# Nanobody mutants against an HTH HARE-type domain

The target was an HTH HARE-type domain-containing protein from Alphaproteobacteria.

Target sequence: MLRREERDRFEAATGFGGASGMKPAGEFHASVDYQSVRCHGREFRLGPIQAQVVRILHAAAKQGDPWQSGKAVLSQAGSRSLKMADVFKSKKDWPLLIESNGRGAYRLAGL

Starting nanobody, numbered sequentially along the chain: DVQLVESGGGLVQPGGSLRLSCAASESLSSIGSLAWYRQGPGEQRELVAVIDSDGKPIYADSVKGRFTISRDNAKNMVYLLMSNLRPEDTAVYYCNRLTYGPWGQGTQVTVSS

Predicted starting complex, target first:
Amino acid sequence: MLRREERDRFEAATGFGGASGMKPAGEFHASVDYQSVRCHGREFRLGPIQAQVVRILHAAAKQGDPWQSGKAVLSQAGSRSLKMADVFKSKKDWPLLIESNGRGAYRLAGL
Amino acid sequence: DVQLVESGGGLVQPGGSLRLSCAASESLSSIGSLAWYRQGPGEQRELVAVIDSDGKPIYADSVKGRFTISRDNAKNMVYLLMSNLRPEDTAVYYCNRLTYGPWGQGTQVTVSS
Repeated sequence: MLRREERDRFEAATGFGGASGMKPAGEFHASVDYQSVRCHGREFRLGPIQAQVVRILHAAAKQGDPWQSGKAVLSQAGSRSLKMADVFKSKKDWPLLIESNGRGAYRLAGL
Repeated sequence: DVQLVESGGGLVQPGGSLRLSCAASESLSSIGSLAWYRQGPGEQRELVAVIDSDGKPIYADSVKGRFTISRDNAKNMVYLLMSNLRPEDTAVYYCNRLTYGPWGQGTQVTVSS
């Protein structure tokens, strides 16, 4: 996203080519272990269970099936709680990272 | 996908107010979180405010206490009420889901004395 609006205007005026393969700037980035995640310009330092939830949701998004049952993801991540809010309540503004559909399904934001 | 159209931008003096509107092509009750983003001159697009499916808002620190996001499911509208505007709020404002792109044309807000 870095200067995508500028790049689009440049391409209209100059023909300057756009980048391929780059993720949009600032939306979502995770460390290899998913314990450091940036989404929407916010940084989240995640505990092990939280990191596994994000890893599972990221994998689901990459497979084209981003909406996942919260209960299923939390169980798969090894959480004792089946409520996403309980698992993430220690992270201020966690709904900027994980979006709810209001019916028990969740997806990773920023993708 | 859902189409979202921004409107309500304009030129205002510092300290002034504007209300931005975002019209959705589908029922908001079937959409999850909705957000306002902005992109200032030469800057990267940044998140301004989010309203989740339960109507709970989250704000960027730079706009807390000055901006209010709301949703009206009956009208398929999301609003951003901007108060006490500052020159640094000058930007093109975009409405979108929390998924990345595609982006509409946005609506320009210019705060200038």

All structures and binding outcomes here are computed predictions, not measurements.

## Mutant 1

Predicted binding after V50T+L98W+T99S+Y100F was weaker. In the starting binder, CDR2 Val50 lay against target Leu96, while CDR3 Leu98, Thr99 and Tyr100 met target His40, Ala109, Arg107 and Glu27. The mutant could not be placed reliably. Tryptophan may have been too bulky at 98, but no mutation was isolated, and the starting design remained the running best.

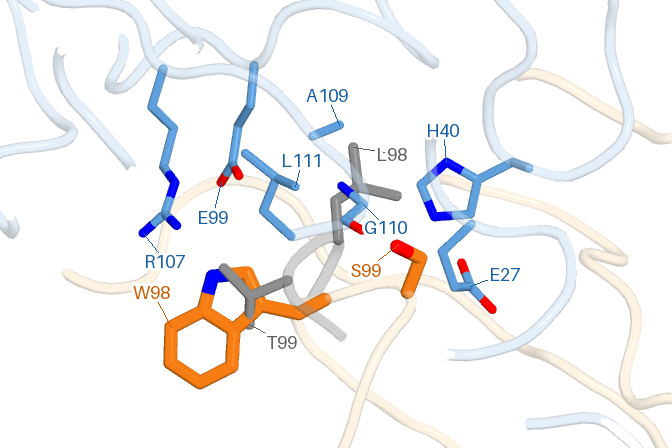
L98W+T99S overlaid on the earlier pose near target His40, Arg107 and Ala109, with old side chains gray, new ones orange and target residues blue. Each close-up shows one of several predicted models, with close polar atoms joined by dashes; only those that persist from model to model count as bonds in the text.

## Mutant 2

When Y100W was modeled, the complex with the target was stabilized. Like the tyrosine before it, the binder's Trp100 rested against target Glu27. The larger ring may have covered more surface, though the partner was unchanged. This became the running best.

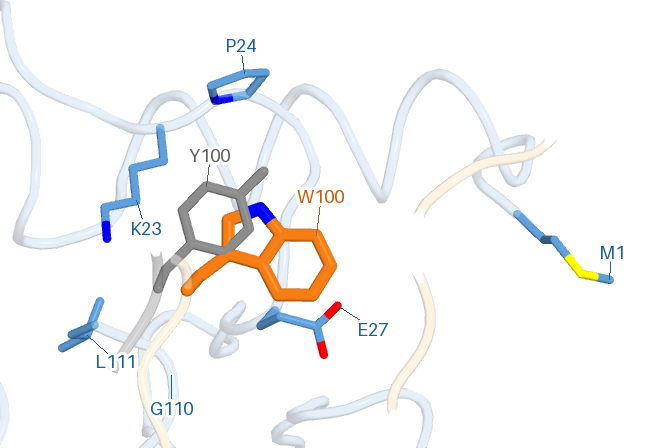
Y100W with target Lys23, Pro24 and Glu27.

## Mutant 3

Once S29T+T99K was made, the binder was predicted to grip the target more tightly than the running best did. In CDR1, position 29 lost its backbone hydrogen bond to target Arg103. In CDR3, Thr99 had only grazed the target, whereas Lys99 lay against target Leu111, plausibly using its long aliphatic stem. The binder's Trp100 also gained a main-chain hydrogen bond with target Gly110. The CDR3 gains apparently outweighed the loss, and both mutations were kept.

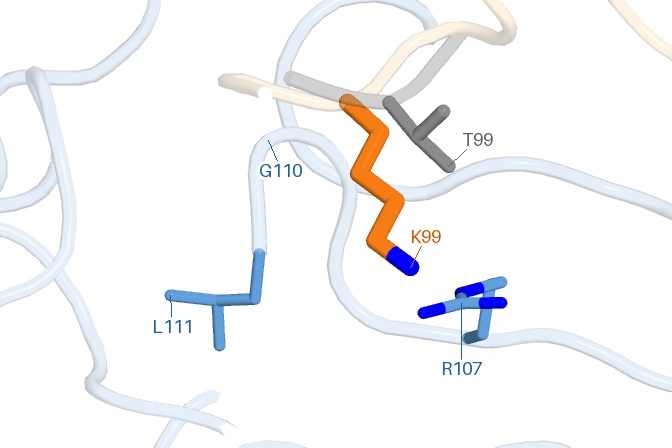
T99K with target Arg107, Gly110 and Leu111.

## Mutant 4

Computed binding after T29L+S33N was weaker. In CDR1, Leu29 lost threonine's faint contact with target Arg103. Asn33 kept serine's contacts with target Glu99 and added a hydrogen bond to the backbone of target Pro95. Elsewhere, binder Leu98 reached target Leu96, but binder Leu47 left it, and the hydrogen bonds from binder Tyr37 and Trp100 to target His40 and Gly110 disappeared. These losses may have outweighed the gains. The running best stayed.

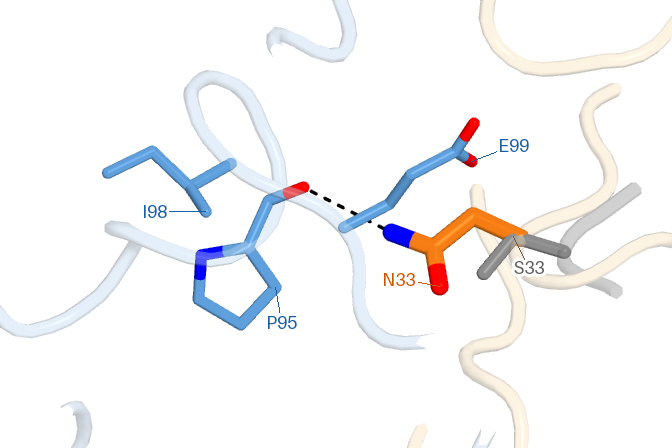
S33N with target Pro95, Ile98 and Glu99.

## Mutant 5

When S33R+V50I+I58V+L98F was modeled, the complex was strongly destabilized, with no dependable pose. The replaced binder residues had held target Glu99 (Ser33), the Asp93, Pro95 and Leu96 patch (Val50 and CDR2 Ile58), and His40 and Ala109 (Leu98). All but I58V added bulk at existing contacts, so crowding was a plausible cause. Nothing was kept.

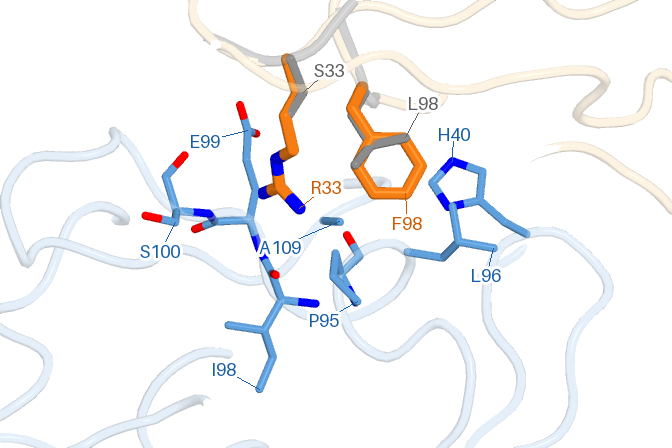
L98F+S33R overlaid on the earlier pose near target His40, Glu99 and Ala109.

## Mutant 6

With I58V+Y59R, the binder was expected to grip far more loosely than the running best, and no reliable pose emerged. Binder Ile58 had covered target Asp93, Pro95 and Leu96, and the backbone of binder Tyr59 had bonded to target Arg42. Arginine at 59 would bring a positive charge near Arg42, a possible but unisolated cause. The pair was dropped.

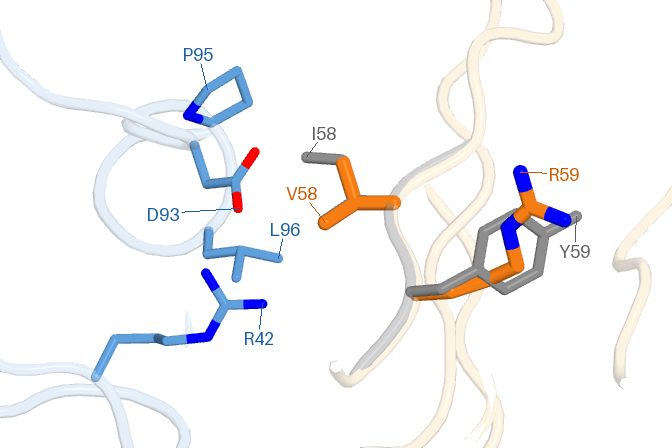
I58V+Y59R overlaid on the earlier pose near target Arg42, Pro95 and Leu96.

## Mutant 7

Predicted binding after I31N+S33D+R97K+L98R was much weaker, and the binder's placement was uncertain. Binder Ile31 had brushed target Glu99, and binder Arg97 had sat near target Arg107, a like-charge pairing that lysine would not relieve. Asp33 risked repulsion from target Glu99, while Arg98 put a charge where leucine had fitted against target His40 and Ala109. None was retained.

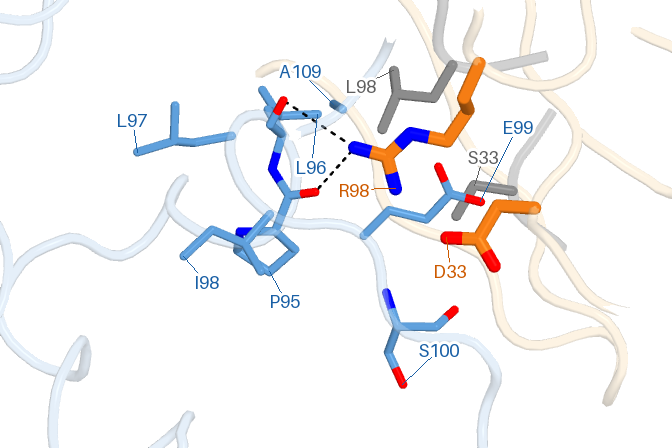
L98R+S33D with target Leu96, Glu99 and Ala109.

## Mutant 8

When S33N+Y59S was modeled, the complex was greatly destabilized. Binder Asn33 still touched target Glu99 but without serine's hydrogen bond, and Ser59 lost the backbone bond to target Arg42. Binder Leu98 gained target Leu96, but framework Tyr37 and Leu47 both let go of target His40. The tyrosine ring at 59 may have helped position its own backbone. The running best was unchanged.

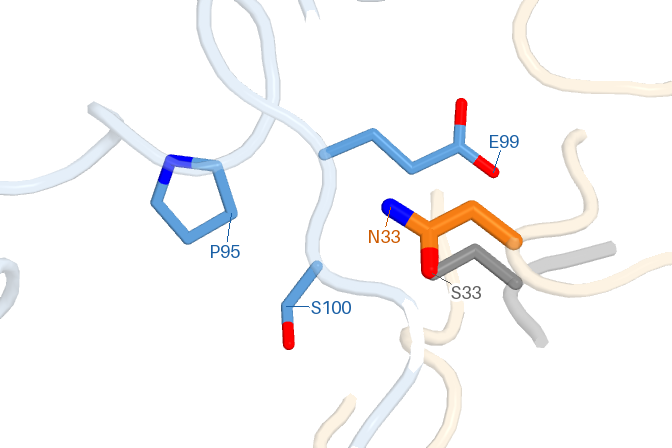
S33N with target Pro95, Glu99 and Ser100.

## Mutant 9

Once S33N+S53N+I58V+K99T was made, the binder was predicted to hold the target more tightly than the running best, in a shifted pose. Binder Asn33 now bonded to the backbones of target Pro95 and Ile98. In CDR2, Asn53 bonded to the backbone of target Ser100, where serine had only skimmed the neighboring loop, and Val58 kept isoleucine's partners while adding target Phe16. The restored binder Thr99 traded packing on target Leu111 for a hydrogen bond to the backbone of target Gly110. The framework left target His40 for Ala13 and Thr14.

All four mutations were carried forward. S33N and I58V had each appeared in less favorable mutants, so their value probably depended on the accompanying changes and the pose.

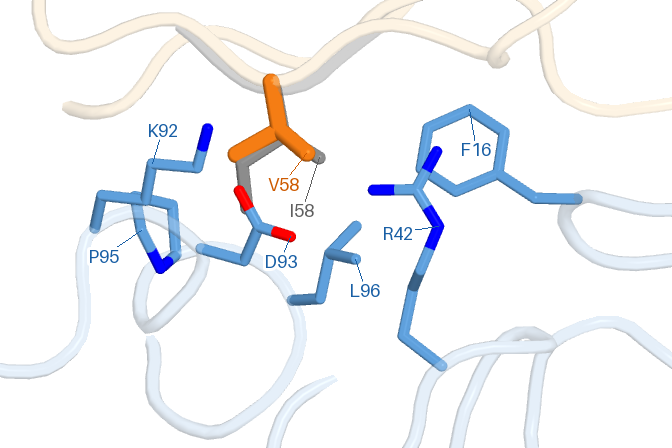
I58V with target Phe16, Asp93, Pro95 and Leu96, the old binder overlaid on the new pose.

## Mutant 10

Computed binding after S30R+G32E+L98I+W100F was far weaker, without a trustworthy pose. CDR1 Ser30 and Gly32 had lightly touched target Asn101 and Ser100, and large charged replacements may not have fitted. In CDR3, isoleucine changed the branching of a side chain set against target His40, Leu96 and Ala109, and phenylalanine shrank the ring lying on target Ala12, Ala13 and Ala25. The set was discarded.

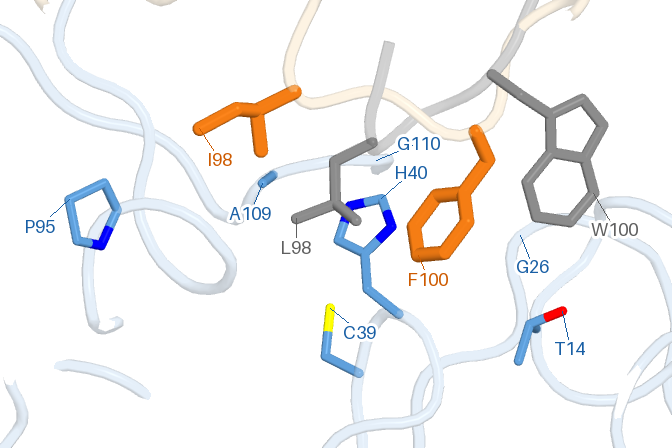
W100F+L98I with target Thr14, His40 and Ala109.

## Mutant 11

When K56S+P57K+V58E+Y59S was modeled, the complex was severely destabilized and no pose was convincing. In CDR2, Lys56 had lain along target Lys92, Trp94 and Pro95, Pro57 had made no lasting contact, and Tyr59 had bonded to target Arg42. Serine at 56 offered little packing surface, and glutamate at 58 would face target Asp93 and a nonpolar patch. Either could have contributed. The running best stood.

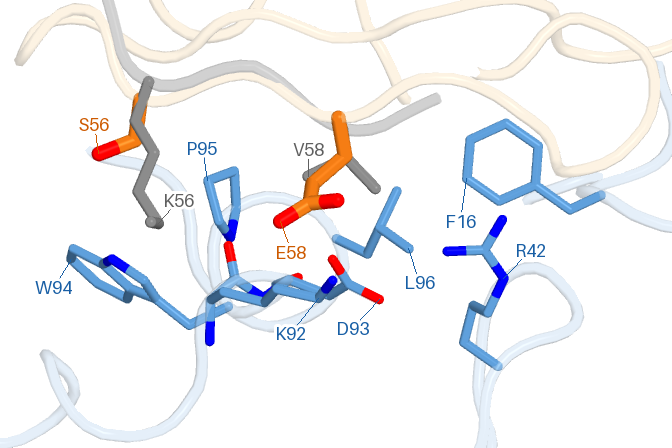
V58E+K56S overlaid on the earlier pose near target Asp93, Trp94, Pro95 and Leu96.

## Mutant 12

With G32D+P102V, the binder was expected to grip much more loosely than the running best, and its position was unresolved. Binder Gly32 had just reached target Ser100, and CDR3 Pro102 had rested on target Phe10. Glycine and proline both shape the backbone, so the loops may have been distorted. Neither mutation was kept.

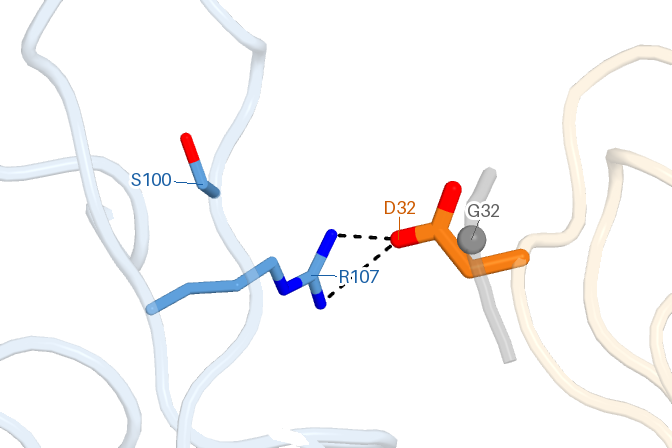
G32D with target Ser100 and Arg107.

## Mutant 13

Predicted binding after S30A+N33D+V58I+Y59F was far weaker, with no reliable placement. Binder Ser30 had been peripheral, and the changes at 58 and 59, near target Leu96 and Arg42, were conservative. The likeliest culprit was N33D, because aspartate cannot donate asparagine's hydrogen bonds to the target backbone and would sit beside target Glu99. It was not tested alone, and the running best remained.

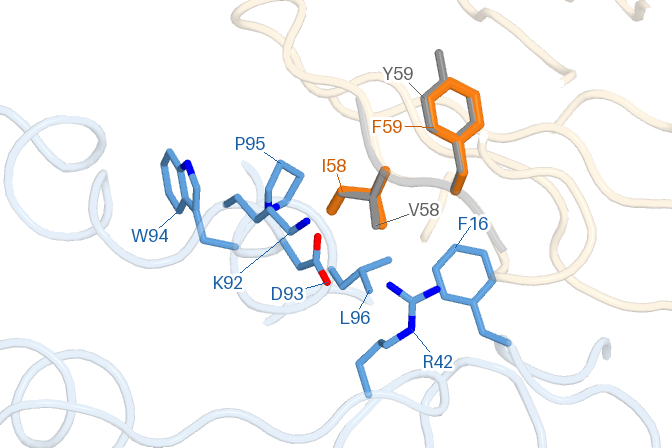
V58I+Y59F overlaid on the earlier pose near target Phe16, Arg42 and Leu96.

## Mutant 14

When D52E+L98Y was modeled, the complex was sharply destabilized and could not be posed with confidence. CDR2 Asp52 had touched target Pro95, and glutamate lengthened that side chain. Tyrosine put a polar-tipped ring where binder Leu98 had met target His40, Leu96 and Ala109, a site that seemed to suit leucine's shape. Both were dropped.

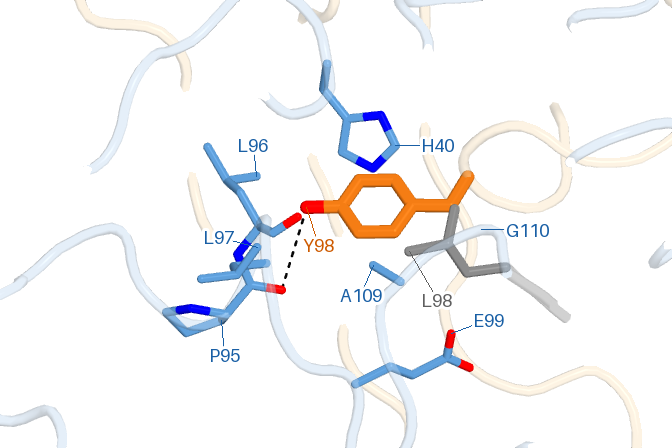
L98Y with target His40, Leu96 and Ala109.

## Mutant 15

Once T29L+I31L was made, the binder was predicted to grip more tightly than the running best did. Binder Leu29 brushed target Ser100 as well as threonine's partners, Asn101 and Gly102, while position 31 made no lasting contact before or after. These contacts did not explain the gain, and T29L had been part of a weaker prediction in the earlier pose. Both were carried forward.

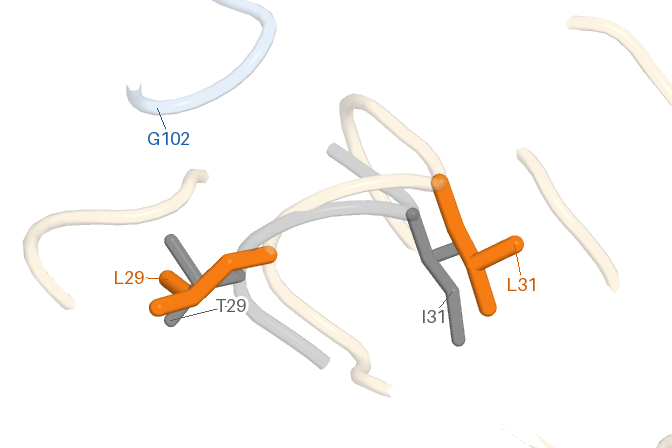
T29L+I31L with target Gly102.

## Mutant 16

Computed binding after D52N+D54E+K56I+W100R was stronger, and the pose shifted again. In CDR2, Asn52 kept aspartate's contact with target Pro95, and Glu54 came within light reach of target Ala85, Trp94 and Tyr106, where aspartate had made no stable contact. Ile56 left target Lys92 but stayed on Trp94 and Pro95, plausibly improving the nonpolar match and removing a like charge.

Binder Arg100 gave up tryptophan's broad packing and only grazed target Ala25. Meanwhile, binder Leu29 gained a main-chain hydrogen bond with target Gly102, and framework Leu47 settled on target Met22 and Lys23. No single mutation could be credited, and all were kept.

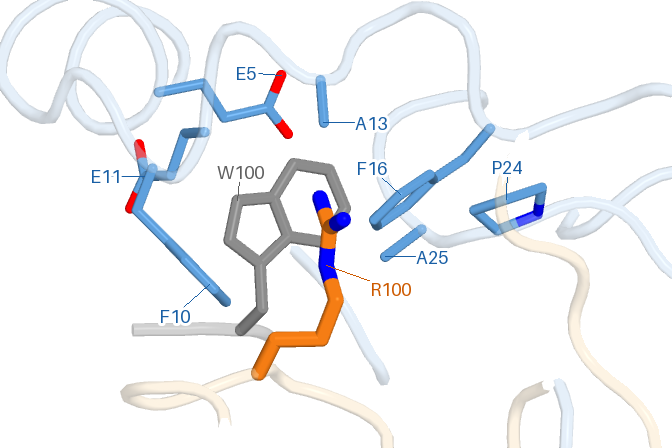
W100R with target Ala13, Pro24 and Ala25.

## The resulting design

Mutant 16 was the overall best, predicted to bind far better than the start through a confidently modeled interface. It carried S29L+I31L+S33N+D52N+S53N+D54E+K56I+I58V+Y100R.

Final sequence: DVQLVESGGGLVQPGGSLRLSCAASESLLSLGNLAWYRQGPGEQRELVAVINNEGIPVYADSVKGRFTISRDNAKNMVYLLMSNLRPEDTAVYYCNRLTRGPWGQGTQVTVSS

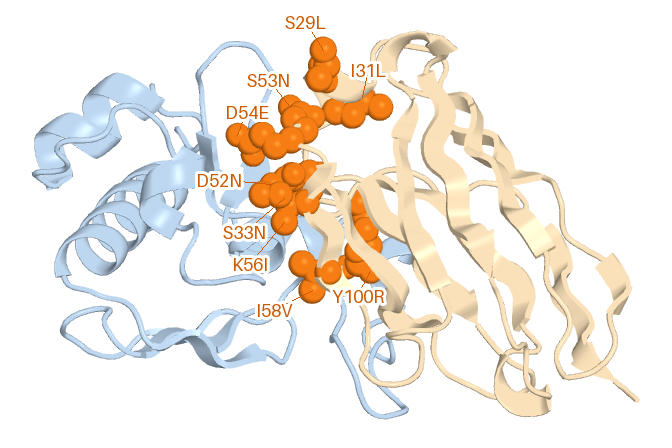
The final complex, with the target pale blue, the binder pale orange and side chains that differ from the start as orange spheres.

## What the predictions favored

The predictions favored nonpolar cover for target Trp94, Pro95 and Leu96, supplied by binder Val50, Ile56 and Val58, with neutral Asn52 alongside. They also favored short polar side chains able to reach the target backbone: binder Asn33 for target Pro95 and Ile98, and binder Thr99 for target Gly110.

Binder Leu98 held target His40, Leu96 and Ala109, and the backbone of binder Tyr59 held target Arg42, which also formed a salt bridge with framework Asp61. Every mutant that replaced Leu98 or Tyr59 fared worse, although each carried other mutations. Framework Gln44, Arg45 and Leu47 extended the interface along the target loop from Gly15 to Lys23. Position 100 depended on context: tryptophan helped by itself early on, but the final pose made little use of that side chain.

The predictions argued against charged residues at binder positions 32, 33 and 58, and against aromatic bulk, charge or altered branching at 98. Because these came from combined mutations, they were cautions about what to avoid and not isolated effects.